# Mutations at the interface of a nanobody and a DUF600 protein

The starting design is a nanobody (VHH) that lies across a helix and a strand of its target, a DUF600 family protein from Saccharopolyspora, or possibly one domain of it. All structures and binding outcomes here come from computational prediction, and none has been tested experimentally.

Target sequence: MTAPLQLSPEQQNELLSDLTLRLVEALPEQGWTKLVLEYRHVGKHIQTSVGLITENNEIQHWDPPAYIWRYFQTLRHGMYTEGQGTWFSIQFTVDQPDTYRVQYNYEVEPKWGTPSAEEFQVDLERYPRTDEHMPAWFREKIS

Starting nanobody: DVQLQASGGGSVQAGGSLRLSCVASQNLNGGYILGWYRQVPGSQRERVALINSSGSVYAGSVEGRFTISRDNAKNSIYLQMNNLKPEDSAVYYCRALRQKGYWGQGTQVTVSS

A model of the two together, with the target as the first chain:
């Protein structure tokens, strides 16, 4: 089954809702105040981080089910706009008990171990950008 | 904003059943997670059951005894509670959320031994 090229706002909300339900199902019922997921993607390079904040404001180690990250892959693909590329990273936050917030990064270089130039070239081939929508830092990565 | 009106609470002996209802002020299609939480004084609200278009999830303490369902035509969600135990006594709050969340006013369930 081929996913649509571009997700409607309703389809994006449905994916985020499903993601949230799966996260709430996997999370401990209590003992935490905030879950922060970060997902950074360019070309074939994917880097993730997870922070589960406890009631004592400490970070507890916790891993979501591996399939959770596919939601972000699907969102990234479906949020491509012709000539404008797609986002480079997303911060997804769940506040106890179940409220979520999203922040998409289209503009700033993510904090990552720098991917190879080939990854940026692959990303540009998959998700073309006009000069207007090409951040200066991204342009510097391709040769 | 979404307004939620919960009803159906009451007093029942252990082993009994109750059915909670929650009516929303508007259509809840389009990515809403719907459900029920409960709270006893001095504790945080705890998840009882949630449902969306892909399925439902239950707290372990109620699985097999409670059933969540919805009727989109009536903008309503329901919680059928069977084999009630004294530890199920709480205020039950219906919940609707997408990115922002909304609570009903709550309905008291009291289960006596």

Numbering is sequential along each chain and follows no antibody scheme. Binder I33 in CDR1 and L50, N52 and V57 in CDR2 gather around L21 on the target helix. CDR3 reaches the target strand, where binder R95 forms a salt bridge with D98. Framework residues Y37 and W103 rest on the neighboring target P97. Each mutant is compared with the parent sequence, the best design up to that point.

## The strand and the helix face

Changing L to K at position 97, in CDR3, is predicted to be strongly deleterious. The leucine lies against target D98, and the lysine keeps that contact while adding a salt bridge. Burying a long, charged side chain may cost more than the pairing returns.

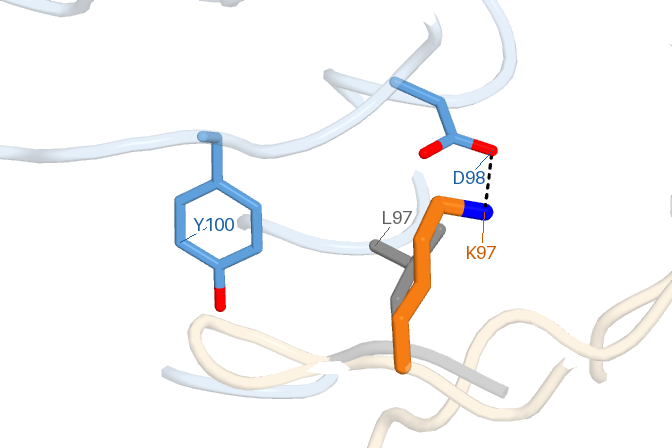
L to K at position 97 near target D98 and Y100, with the old side chain gray, the new one orange and target residues blue. Throughout, dashed lines are the polar contacts of just the one model drawn; the discussion ignores those that don't recur across predictions.

A mutant combining N to T at position 52, S to T at 56 and R to G at 98 ranks far lower. In the parent sequence, binder N52 meets target L21, R98 meets target N13, and S56 has no consistent partner. The mutant cannot be placed reliably, and no single mutation can be blamed.

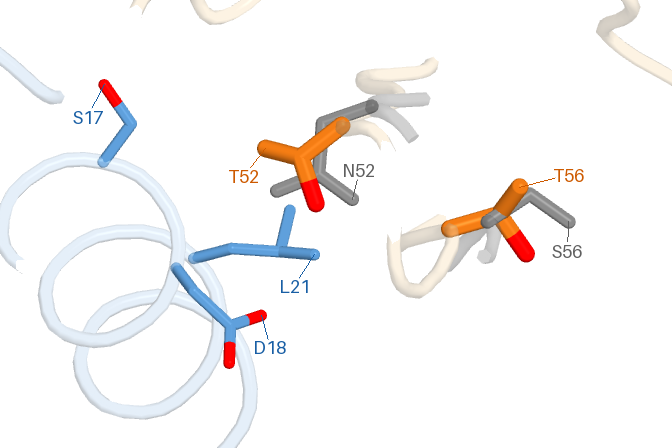
N to T at position 52 and S to T at 56, with target S17, D18 and L21.

Together, I to V at position 33, V to R at 57 and R to L at 98 are far inferior by the score. The binding mode becomes uncertain. Binder I33 and V57 both touch target L21, so shortening one and charging the other could weaken the nonpolar cluster there.

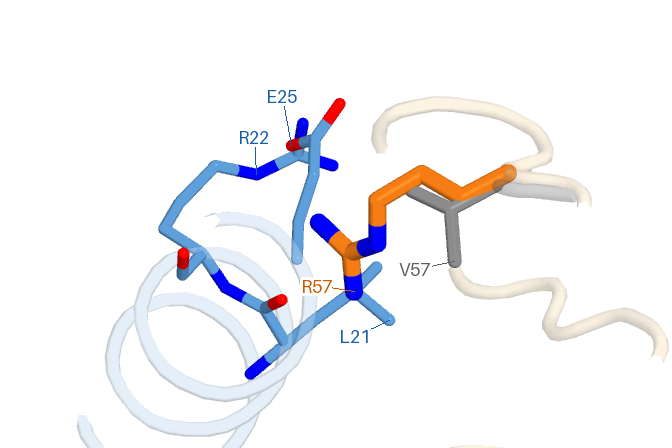
V to R at position 57, laid onto the earlier design's pose, with target L21, R22 and E25.

On its own, I to Q at position 33 is predicted to be highly deleterious. The isoleucine covers target S17, T20 and L21, whereas glutamine yields no dependable pose. A flexible amide is probably a poor substitute for branched hydrocarbon on this part of the helix.

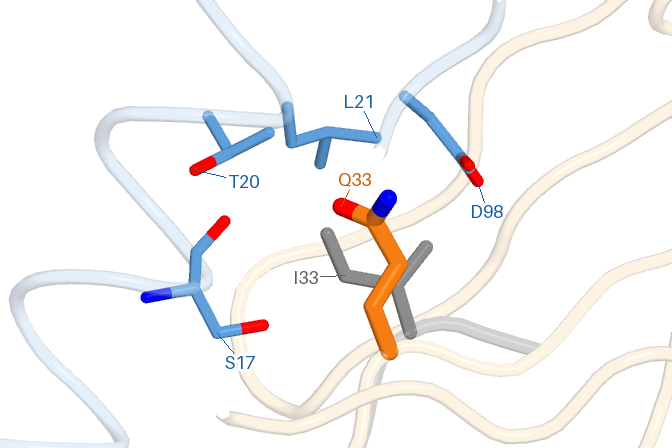
I to Q at position 33, with target S17, T20, L21 and D98.

The mutant with V to I at position 57 ranks higher. Both CDR2 side chains contact target L21 and E25, and the extra carbon may fit a little more snugly in this background. The gain comes despite a lost hydrogen bond from binder R95 to target T99. This mutant becomes the parent sequence.

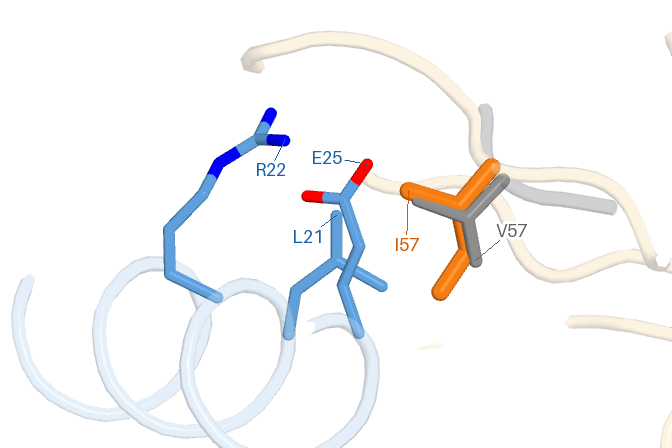
V to I at position 57, with target L21, R22 and E25.

In the new background, L to K at position 97 ranks far lower. Where leucine rested on target D98, lysine now lies along D98 and T99 and hydrogen-bonds to the D98 backbone. Both arrangements of lysine fare badly, suggesting that the side chain itself suits the site poorly.

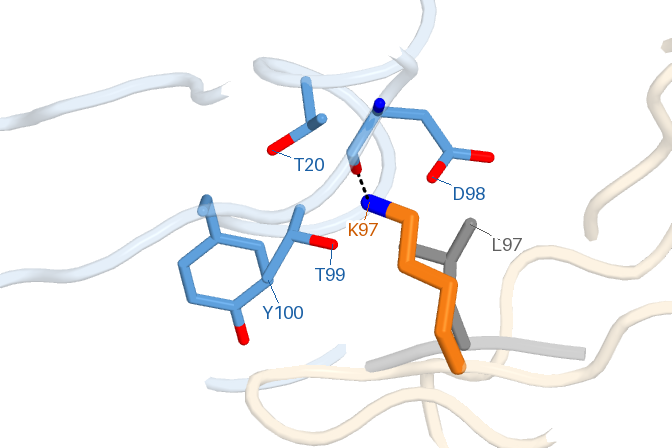
L to K at position 97, with target T20, D98, T99 and Y100.

## CDR2 and the flanking loops

Combining N to D at position 52, I to M at 57 and Q to P at 99 is predicted to be strongly deleterious. Binder N52 hydrogen-bonds to target S17 and D18 in the parent sequence, while aspartate loses these bonds and brings its negative charge near D18. The methionine and proline keep their predecessors' partners, but binder I33 and L50 disengage from target L21. Repulsion and looser packing may outweigh new hydrogen bonds from binder R47 and R95.

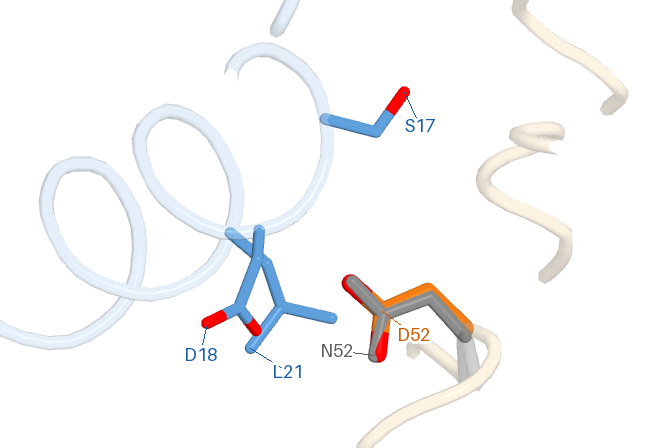
N to D at position 52, with target S17, D18 and L21.

The mutant carrying L to F at position 50, S to G at 54 and Q to S at 99 is much inferior by the score. Phenylalanine still meets target L21, but glycine gives up the serine's hydrogen bond to target D18. The shortened residue 99 only grazes target Y100, on which glutamine had rested. Either loss could contribute, as could the bulkier ring.

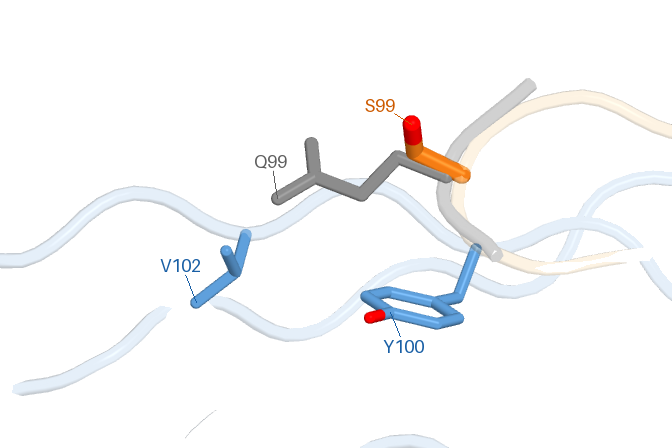
Q to S at position 99, with target Y100 and V102.

Changing Y to S at position 32 is predicted to be deleterious. Both residues make only glancing contact with target S17, so the interface offers no explanation. The tyrosine may help support the shape of CDR1.

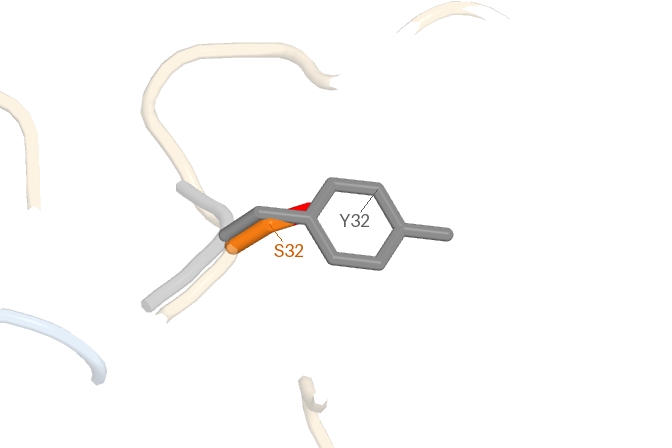
Y to S at position 32, with no target residue near enough to be drawn.

An R to F mutation at position 98 is predicted to be neutral. The arginine now only brushes target N13 and Y100, while phenylalanine settles against N13, and binder N52 gains a hydrogen bond to the target S17 backbone. The positive charge seems dispensable here, but the parent sequence is retained.

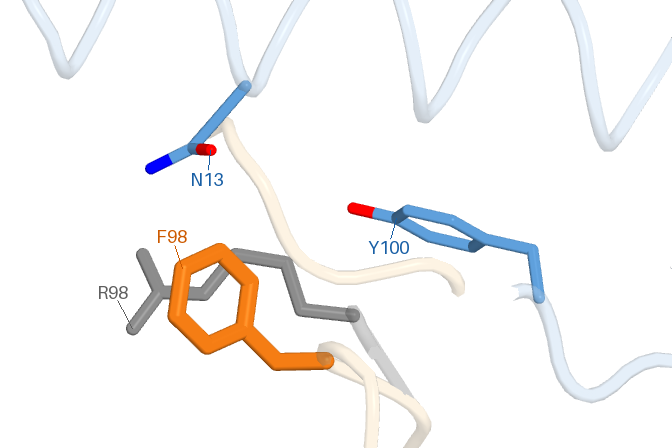
R to F at position 98, with target N13 and Y100.

With G to D at position 30, S to E at 54 and G to L at 55, the design ranks about level with the parent sequence and is not carried forward. Both glycines were marginal contacts, whereas the aspartate hydrogen-bonds to target N13 and the leucine lies on target L21 and R22. However, the aspartate also approaches target E10, and the glutamate trades a hydrogen bond to target D18 for a like-charge encounter. These effects may cancel.

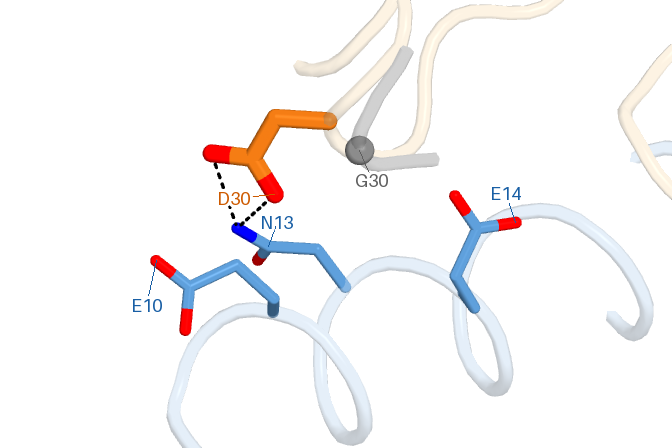
G to D at position 30, with target E10, N13 and E14.

Pairing N to T at position 52 with I to V at 57 is far inferior by the score. Threonine keeps the hydrogen bond to target D18 and touches L21, but no longer bonds to S17. Valine has the same partners as isoleucine. Binder I33 shifts from target L21 to Y100, and this rearrangement may underlie the drop.

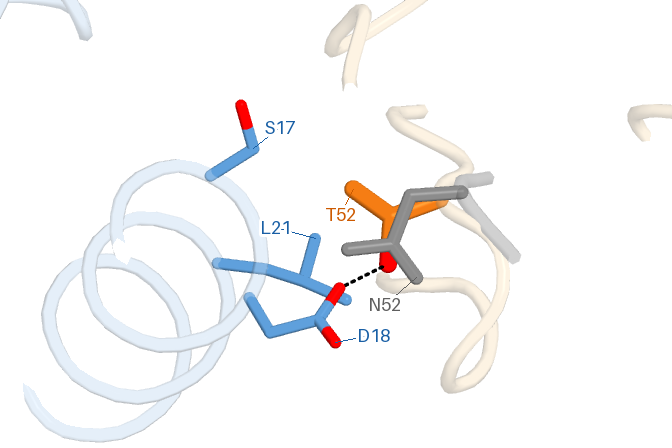
N to T at position 52, with target S17, D18 and L21.

## The acidic side of the helix and the strand backbone

The combination of G to N at position 30, S to A at 53 and S to R at 54 is predicted to be beneficial. Unlike glycine, asparagine fits closely against target E10 and N13, and it hydrogen-bonds to N13 without adding negative charge. Arginine replaces the serine's hydrogen bond to target D18 with a salt bridge, while residue 53 stays peripheral. Binder R98 also gains a backbone-to-backbone hydrogen bond with target Y100. Better charge matching is a plausible cause, though the effects cannot be separated. All three mutations enter the parent sequence.

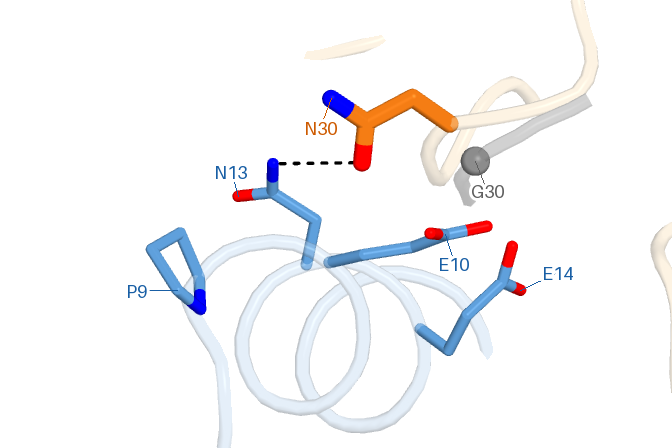
G to N at position 30, with target P9, E10, N13 and E14.

A mutant with G to D at position 31, N to Y at 52 and R to H at 95 ranks far lower. Its placement on the target is unreliable. In the parent sequence, the binder G31 backbone bonds to target E14 and S17, N52 bonds to target S17 and D18, and R95 pairs with target D98. Added acid, added bulk and the loss of arginine could each disturb these anchors.

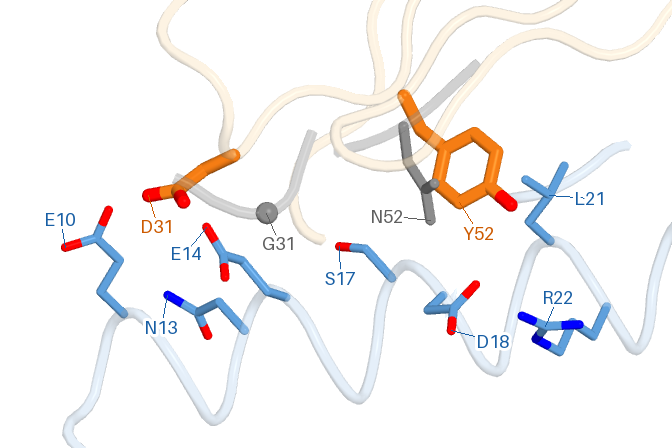
N to Y at position 52 and G to D at 31, with target E10, N13, E14, S17, D18, L21 and R22.

Together, L to S at position 97 and R to N at 98 are superior by the score. Leucine only lay against target D98 and T99, whereas serine hydrogen-bonds to both the side chain and backbone of D98. A small hydroxyl may satisfy this acid without the burden of lysine's length and charge. Asparagine loses the packing against target Y100 but preserves the backbone bond. Elsewhere, binder R54 adds a salt bridge to target E14, while hydrogen bonds to target N13 and S17 are lost. Both mutations are kept, though neither can be credited alone.

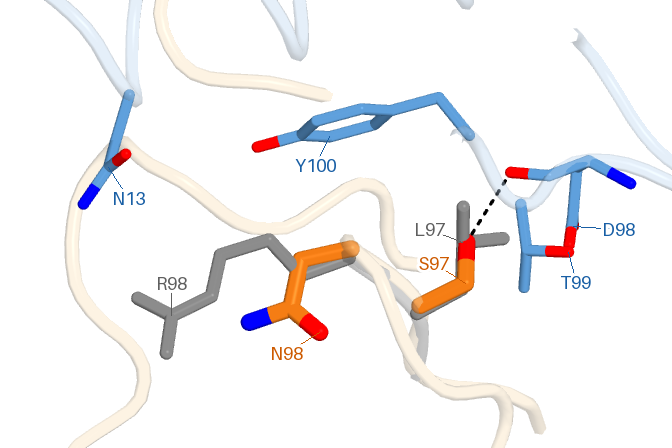
L to S at position 97 and R to N at 98, with target N13, D98, T99 and Y100.

Reverting I to V at position 57 is predicted to be neutral, and the parent sequence stays. Either residue contacts target L21 and E25. The earlier advantage of isoleucine therefore appears to depend on the surrounding sequence.

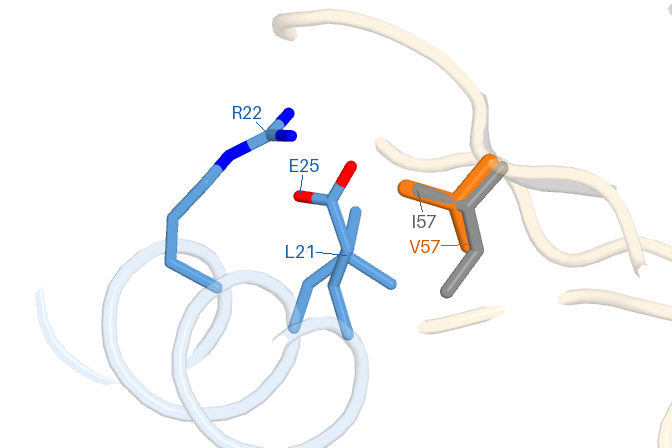
I to V at position 57, with target L21, R22 and E25.

## What the target wants from a binder

The best design overall carries N30, A53, R54, I57, S97 and N98. It ranks far higher than the starting nanobody, and its interface is predicted with confidence.

Final nanobody: DVQLQASGGGSVQAGGSLRLSCVASQNLNNGYILGWYRQVPGSQRERVALINARGSIYAGSVEGRFTISRDNAKNSIYLQMNNLKPEDSAVYYCRASNQKGYWGQGTQVTVSS

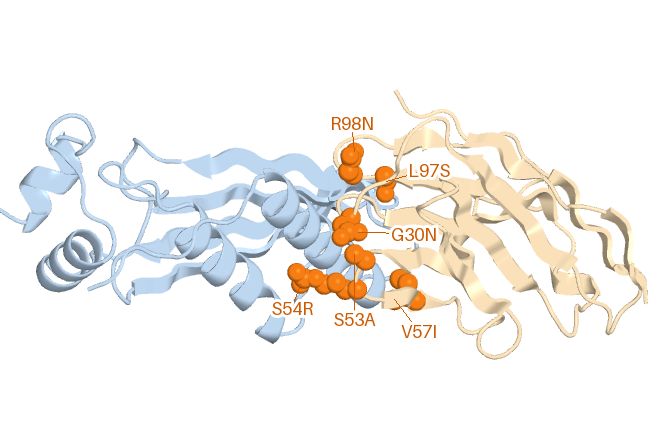
The final complex, with the target pale blue, the binder pale orange and side chains that differ from the start as orange spheres.

On the helix, the predictions favor aliphatic side chains around target L21: binder I33, L50, and isoleucine or valine at 57. Beside them, target E14 and D18 suit arginine at binder position 54 and neutral amides at 30 and 52. Every mutant replacing N52 ranks far lower, although each also carries other mutations.

On the strand, the favored arrangement surrounds target D98 with a salt bridge from binder R95 and hydrogen bonds from Y37 and a small, polar S97. Binder Q99 rests on target Y100, while position 98 bonds to it through the backbone and tolerates varied side chains.

The clearest changes to avoid are lysine at binder position 97, glutamine at 33 and serine at 32. Acidic residues facing the helix's own acids bring no predicted gain in the combinations tried. An added contact, even a salt bridge, does not by itself imply stronger predicted binding.